# A nanobody against a Gemmataceae FHA domain

This site on an FHA domain-containing protein from Gemmataceae poses a mixed chemical problem. Its strands expose hydrophobic side chains beside arginines, while nearby loops carry both acids and lysines. A binder has to cover the nonpolar surface without leaving buried charges unpaired.

Target: MRARLVSADGGPAIDLTKDMTLFGRDEDCDVRLEHKSVSKLHCVIVKTDGLLLLRDLGSTNGTRVNGQRVRRAALLPNDALAVANLKFVVKFGAELEKEDAEAGAKAKNDALAAQLRRNALPDVYPEPKTPKG

Starting nanobody: QVQLVESGGGVVQAGGSLRLSCAASGSNFRIFMMAWYRQAPGNVRRLVAAISTGDGTTNYEDSVRGRFTISRDNAENTVSLQMNSLKPEDTAIYYCNVFYMNLRTGRLRDSWGQGTQVTVSS

Predicted starting complex, target first:
């Protein structure tokens, strides 16, 4: 399954090529986000079984999906992902193929995506019990 | 749902080696990522190494790269950390962590072990 994060500010897209992608400010992250608001080891995205699974690693400024701070969430195509203040749009699977072909795919598939979000509810993030990197 | 049992900590001289092990048990879960964190006195708990249960992709913090090796056994739901060339700076409580789905509820969860002390004397 192909998956990509598209920067909301026109920056370069990020392809999720590994099963597990570590995001953060630290130089050893798979995706190094060089911004002070981003924790050294901020969050991971796991790509498995046609799903993208997000887990915040105890970040200081939080990880958000569609504006909601989460500790863990399933990501859906076109979800808005924020790593601290850095904003992305999630693309994977058939959504990537639609964008390659053309932009006219306004089907009832939006209803299916909303149903999948309800079935994979994120935990609301108050705070991890201990430390962030 | 998921219980983690860690072992393998102890006291070792600098330059020595230790192998940590952590077994996940319970029912109705699917693990996606297994990891080791550590917490030194006066510091925050930080990721040391992580491994995907899918393709085995690994990530390491910079200070342990080349010295530590994370590995997993999916059939036994076990993650291990081989720690070579240990330094006094590696002294910490090491915690096993898993990121998983509770299959009964469909919720994403994480669980922590109780921690195991590693002390490296100079």

All structures and effects here are computed, and none is confirmed by experiment. Numbering runs sequentially along each chain, not by an antibody scheme. Substitutions are always in the binder, and each mutant is compared with the template, the best design up to that point.

## The strand face and the CDR2 edge

Variant S52Y/F99I has a much lower predicted affinity than the template. Binder Ser52 lies against target Met20, and Phe99 spans target Val46, Leu53, Arg55 and Arg72. The mutant has no reliable pose, though isoleucine may cover less of that surface than a flat ring does.

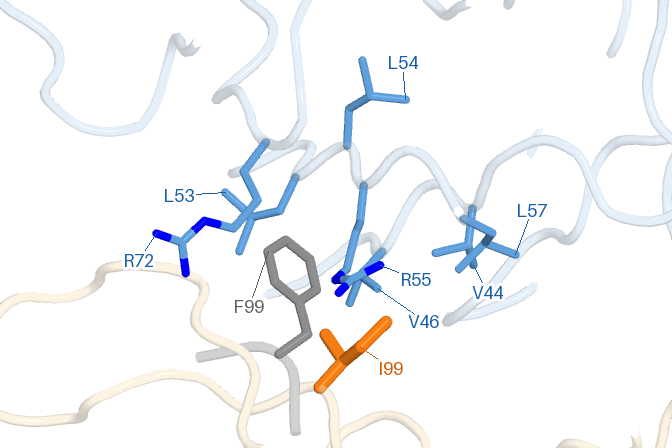
F99I near target Val46, Leu53 and Arg55, with the old side chain gray, the new one orange and target residues blue. The close-ups each come from a single predicted structure, whose polar contacts are dashed; the text follows the consensus of the predictions, so the two can differ.

F99W with L108V appears to impair binding severely in the model. Binder Leu108 shares target Leu53 and Arg72 with Phe99, and also touches Ala73. Enlarging one neighbor while shortening the other may spoil their joint fit, but the placement is too uncertain to tell.

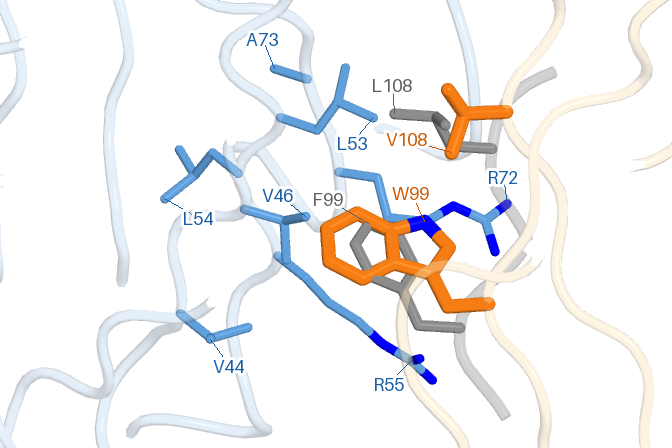
F99W and L108V beside target Leu53, Arg72 and Ala73.

For this binder, D55G with L108W is predicted to hinder binding greatly. Binder Asp55 hydrogen-bonds with target Asp19 despite their like charges. Glycine removes that repulsion but loosens the loop, and tryptophan adds bulk at 108. No dependable complex emerges.

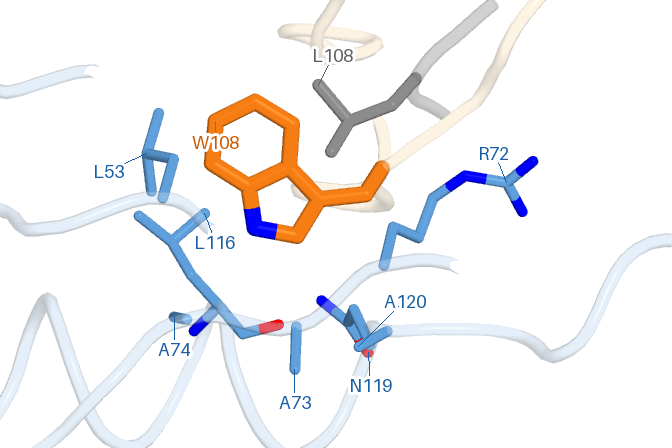
L108W beside target Leu53, Arg72 and Ala73.

With T57S and R107K, the binder is predicted to bind more tightly. Serine, like threonine, only grazes target Lys18 and Met20, and neither residue at 107 holds a steady contact. The contacts do not explain the gain. This mutant becomes the template.

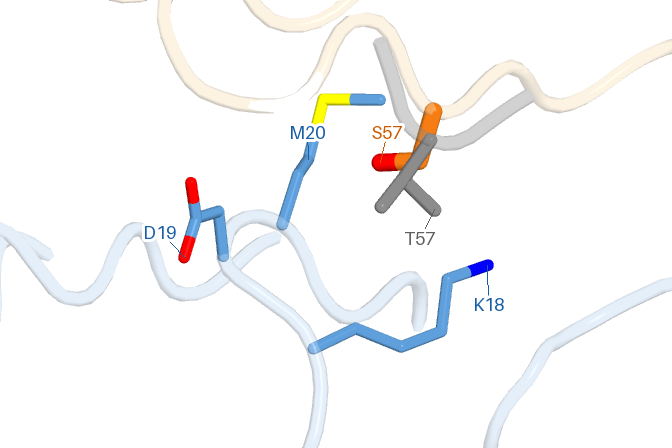
T57S beside target Lys18, Asp19 and Met20.

## The arginine cluster and its surroundings

Variant I51R/S57N/N97K/D110T has a far lower predicted affinity. In the template, binder Asn97 hydrogen-bonds to target Arg55, and Asp110 forms salt bridges with Arg55, Arg71 and Arg72. The mutant cannot be placed reliably, plausibly because it removes an acid and adds a lysine beside these arginines.

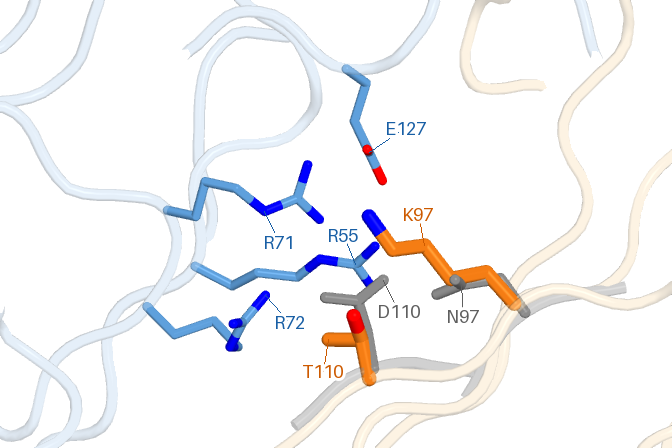
D110T and N97K overlaid on the template's pose, near target Arg55, Arg71 and Arg72.

Together, N59Y, F99N, G106A and D110S appear to impair modelled binding badly. Binder Asn59 normally touches target Leu22 and hydrogen-bonds to Asp30. Its replacement comes with the loss of both the Phe99 ring and the Asp110 charge, so the unresolved pose has several possible causes.

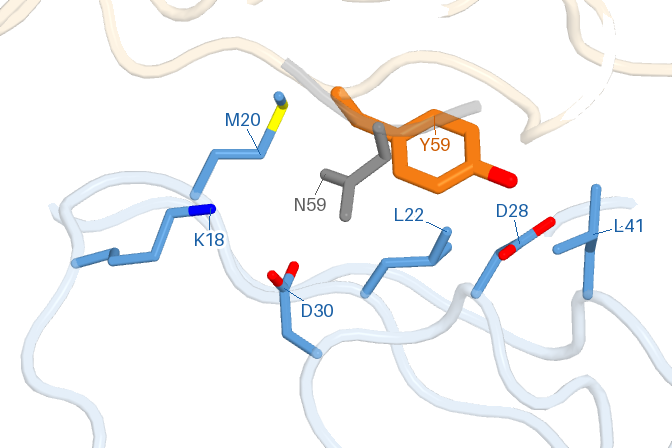
N59Y among target Leu22, Asp28, Asp30 and Leu41.

The set M33F, D55Y, K107L and L108N strongly hinders predicted binding. Binder Met33 rests on target Met20 and Val44, where a rigid ring may fit less easily, and asparagine at 108 is a polar partner for target Leu53. Without a trustworthy structure, both explanations are guesses.

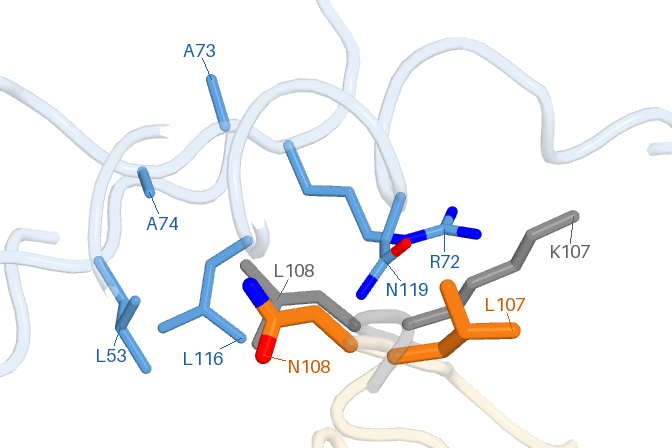
L108N and K107L near target Leu53, Arg72 and Asn119.

With S52P and N97V, the binder is expected to bind much less tightly. Valine cannot make Asn97's side-chain hydrogen bond to target Arg55, and proline may distort CDR2 beside target Met20. The model settles on no pose.

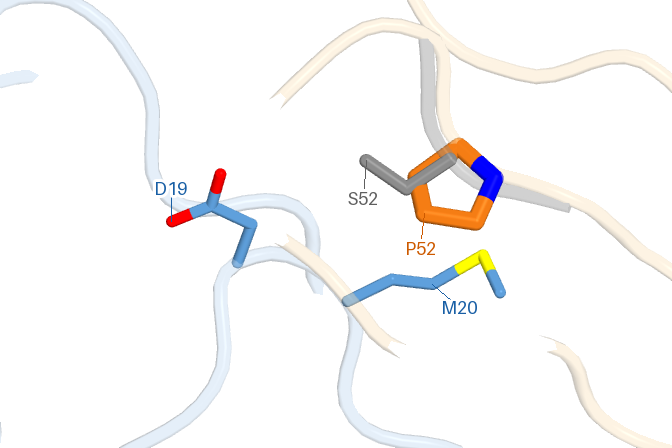
S52P overlaid on the template's pose, beside target Asp19 and Met20.

Variant F32W/G54P/N97R/L108A has a sharply lower predicted affinity. Binder Phe32 and Leu108 both cover target Leu53, and here one grows while the other shrinks. Arginine at 97 could also repel target Arg55. The new contacts cannot be read with confidence.

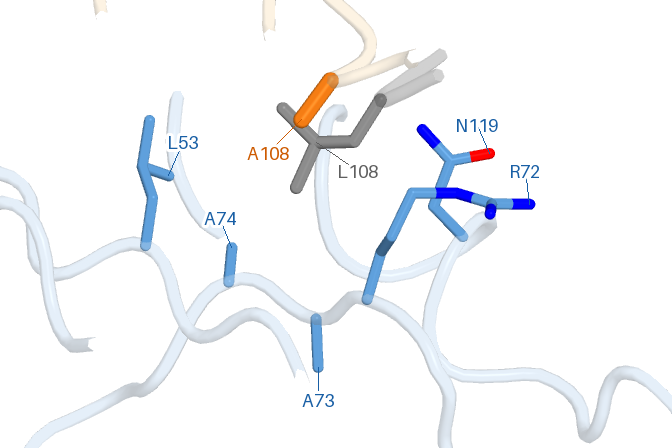
L108A overlaid on the template's pose, near target Leu53, Arg72 and Ala73.

## The Leu53 patch and its polar rim

F32S with F99Y appears to impair binding in the model. Binder Ser32 keeps target Thr48 but no longer reaches Leu53. Tyr99 gains a hydrogen bond to the backbone of target Leu54 and loses Val46, while binder Arg30 loses its hydrogen bond to target Thr48. The new polar contact seems not to repay these losses.

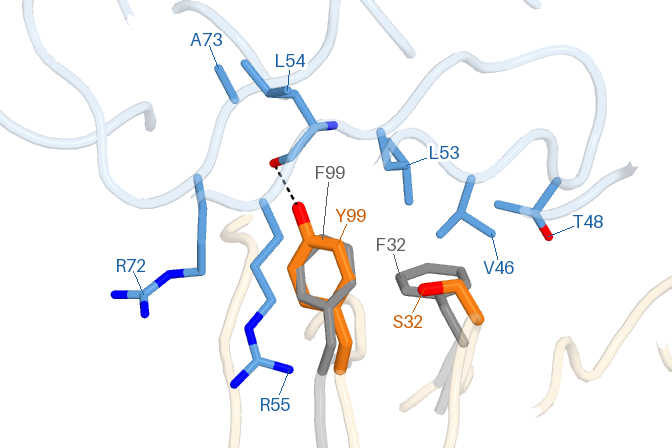
F99Y and F32S among target Val46, Thr48, Leu53 and Leu54.

Combining S52N, T58W, N59Y and D110Y is predicted to hinder binding greatly. The first three add bulk along target Lys18, Met20 and Leu22, and tyrosine cannot reproduce Asp110's salt bridges. No credible pose separates these effects.

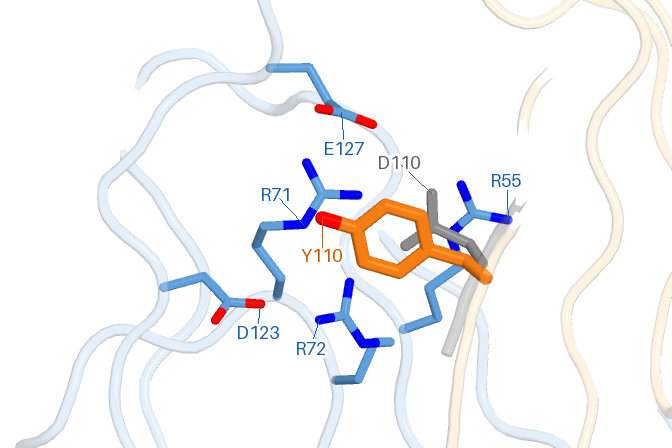
D110Y overlaid on the template's pose, near target Arg55, Arg71 and Arg72.

With V98N and L108R, the modelled binder appears to bind far less tightly. Binder Val98 hardly meets target Arg55, but its replacement could disturb the base of CDR3. Arginine at 108 would bring positive charge near target Arg72. The mutant's position on the target is undetermined.

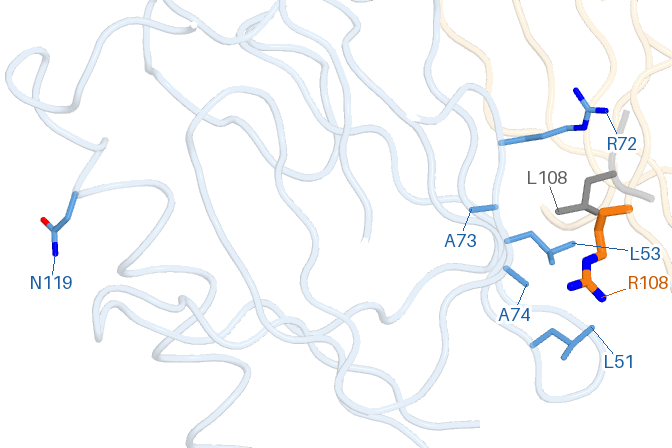
L108R near target Leu53, Arg72 and Ala73.

Variant R30M/F32N/S57D/D110T has a much lower predicted affinity. Binder Arg30 hydrogen-bonds to target Thr48 and pairs with Asp49. Neutralizing both it and Asp110 removes charge pairs on either side of the hydrophobic patch, which may be why no firm pose forms.

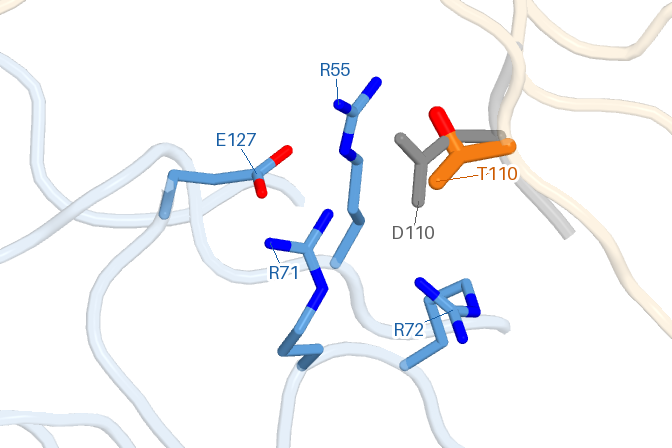
D110T overlaid on the template's pose, beside target Arg55, Arg71 and Arg72.

## The Lys18–Met20 edge and the CDR3 flank

G54A with S57R appears to impair modelled binding severely. Binder Ala54, like glycine, only brushes target Asp19. Arg57 gains a salt bridge to target Asp30 and a hydrogen bond to the Met20 backbone, but sits against positively charged Lys18. Binder Asp55 also loses its hydrogen bonds to target Asp19. The new bonds may not offset this disruption.

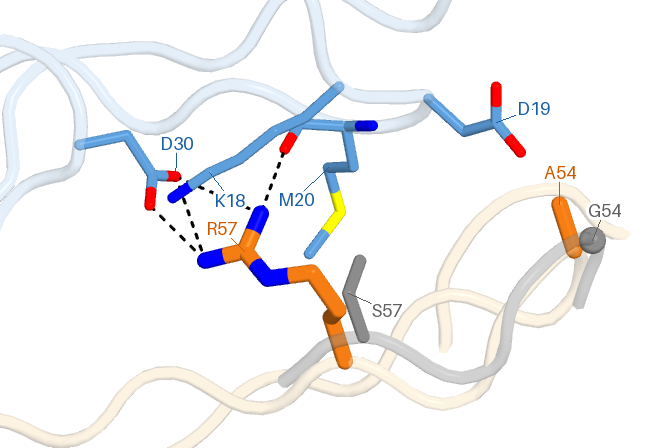
S57R and G54A among target Lys18, Asp19, Met20 and Asp30.

For this binder, S57D with N97T hinders predicted binding. Asp57 now lies against target Lys18 without forming a salt bridge, and Thr97 keeps the hydrogen bond to target Arg55. The contacts offer no clear reason for the decline.

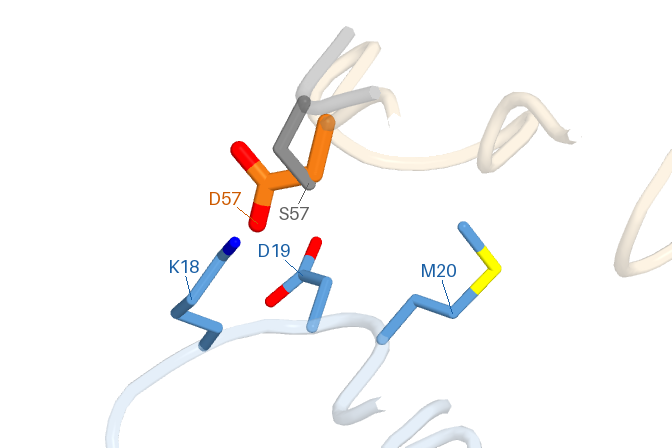
S57D beside target Lys18, Asp19 and Met20.

With I51L, T58V, L108M and D110G, the binder is expected to bind much less tightly. The first three are fairly conservative, whereas glycine strips away the carboxylate facing the target's arginines. That makes D110G the likeliest cause, though it is not isolated and the pose is unreliable.

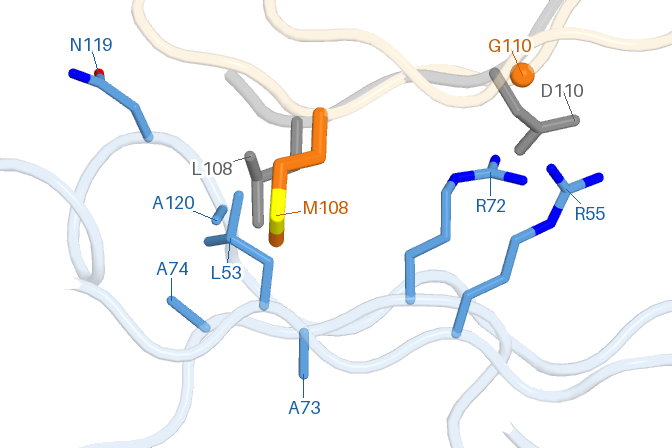
L108M and D110G near target Leu53, Arg55 and Arg72.

Variant G54S/S57T/L108P/R109Y has a higher predicted affinity. Binder Pro108 keeps the contact with target Leu53 and the backbone hydrogen bond to Arg72, and may stiffen CDR3. Tyr109 removes a positive charge near Arg72, while Ser54 and Thr57 touch the target only lightly.

The pose also shifts. Binder Phe32 reaches target Val46, and Met33 and Tyr37 engage target Leu57, while contacts with Val44, Met20 and Asp19 are reduced. The same additions occur in G54A/S57R, so they alone cannot explain the gain. All four substitutions enter the template.

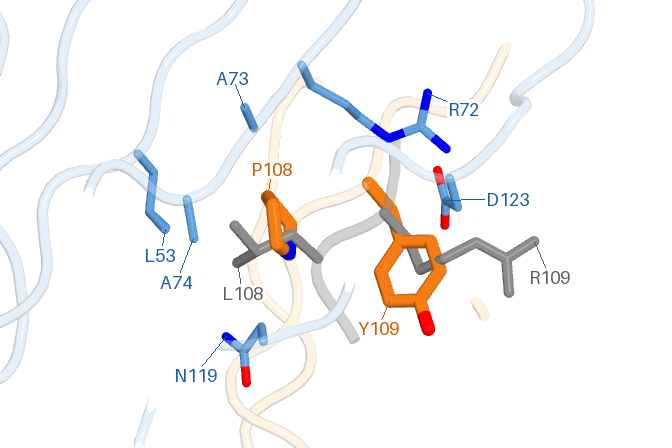
L108P and R109Y near target Leu53, Arg72 and Ala73.

T57S, L103T, K107E and Y109R together appear to improve modelled binding. Binder Glu107 gives up the lysine's contact with target Asn119, and Thr103 has no steady partner. Ser57 and Arg109 merely skim target Lys18 and Arg72, respectively. These contacts leave the gain unexplained, but arginine's return suggests that Tyr109 is dispensable. The mutant becomes the template.

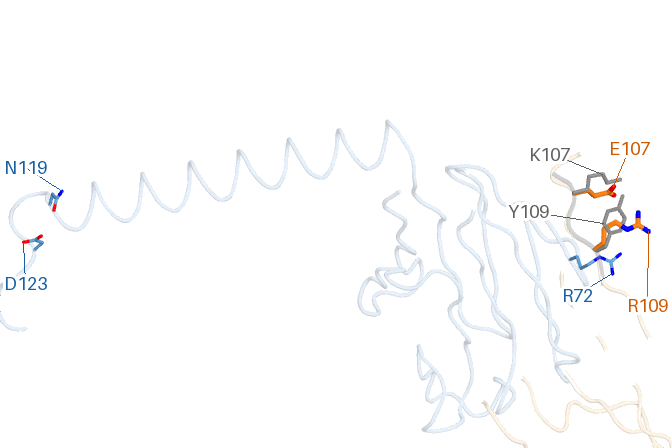
K107E and Y109R near target Arg72, Asn119 and Asp123.

## The whole interface

This last template is the best design overall, with a confidently modelled interface and much stronger predicted binding than the start. It carries G54S, T57S, L103T, R107E and L108P.

Final nanobody: QVQLVESGGGVVQAGGSLRLSCAASGSNFRIFMMAWYRQAPGNVRRLVAAISTSDGSTNYEDSVRGRFTISRDNAENTVSLQMNSLKPEDTAIYYCNVFYMNTRTGEPRDSWGQGTQVTVSS

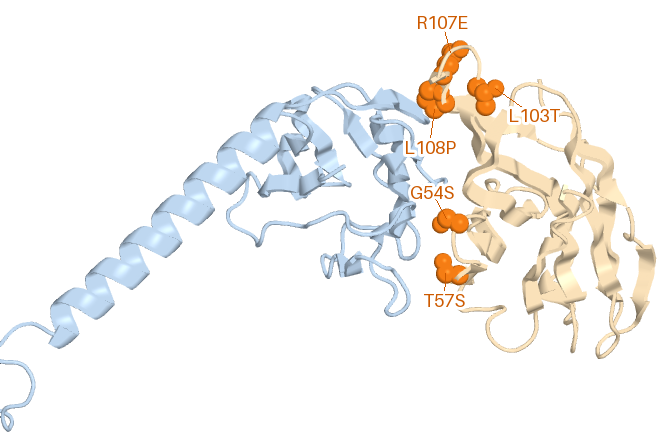
The final complex, with the target pale blue, the binder pale orange and side chains that differ from the start as orange spheres.

The predictions favor a nonpolar center, with binder Phe32, Phe99, Met101 and Pro108 gathered around target Leu53 and both phenylalanines reaching Val46. Leucine and proline both serve at 108. Binder Met33, Tyr37 and Leu47 extend the cover over target Met20, Leu41 and Leu57.

Around that center, they favor complementary polar groups: an acid at binder 110 for target Arg55, Arg71 and Arg72, and a neutral hydrogen-bonding side chain at 97 for Arg55. Binder Arg30 pairs with target Asp49, Asp55 with Lys18, Asp62 with Lys40, and Arg65 with Asp26 and Asp28. Small hydroxyl-bearing residues suit binder positions 52, 54 and 57.

The changes to avoid are replacing Phe32, Phe99, Asn97 or Asp110, enlarging Ser52, and putting a charge at 57. Every mutant with one of these has weaker predicted binding, although each also carries other substitutions, so no single position's contribution is established.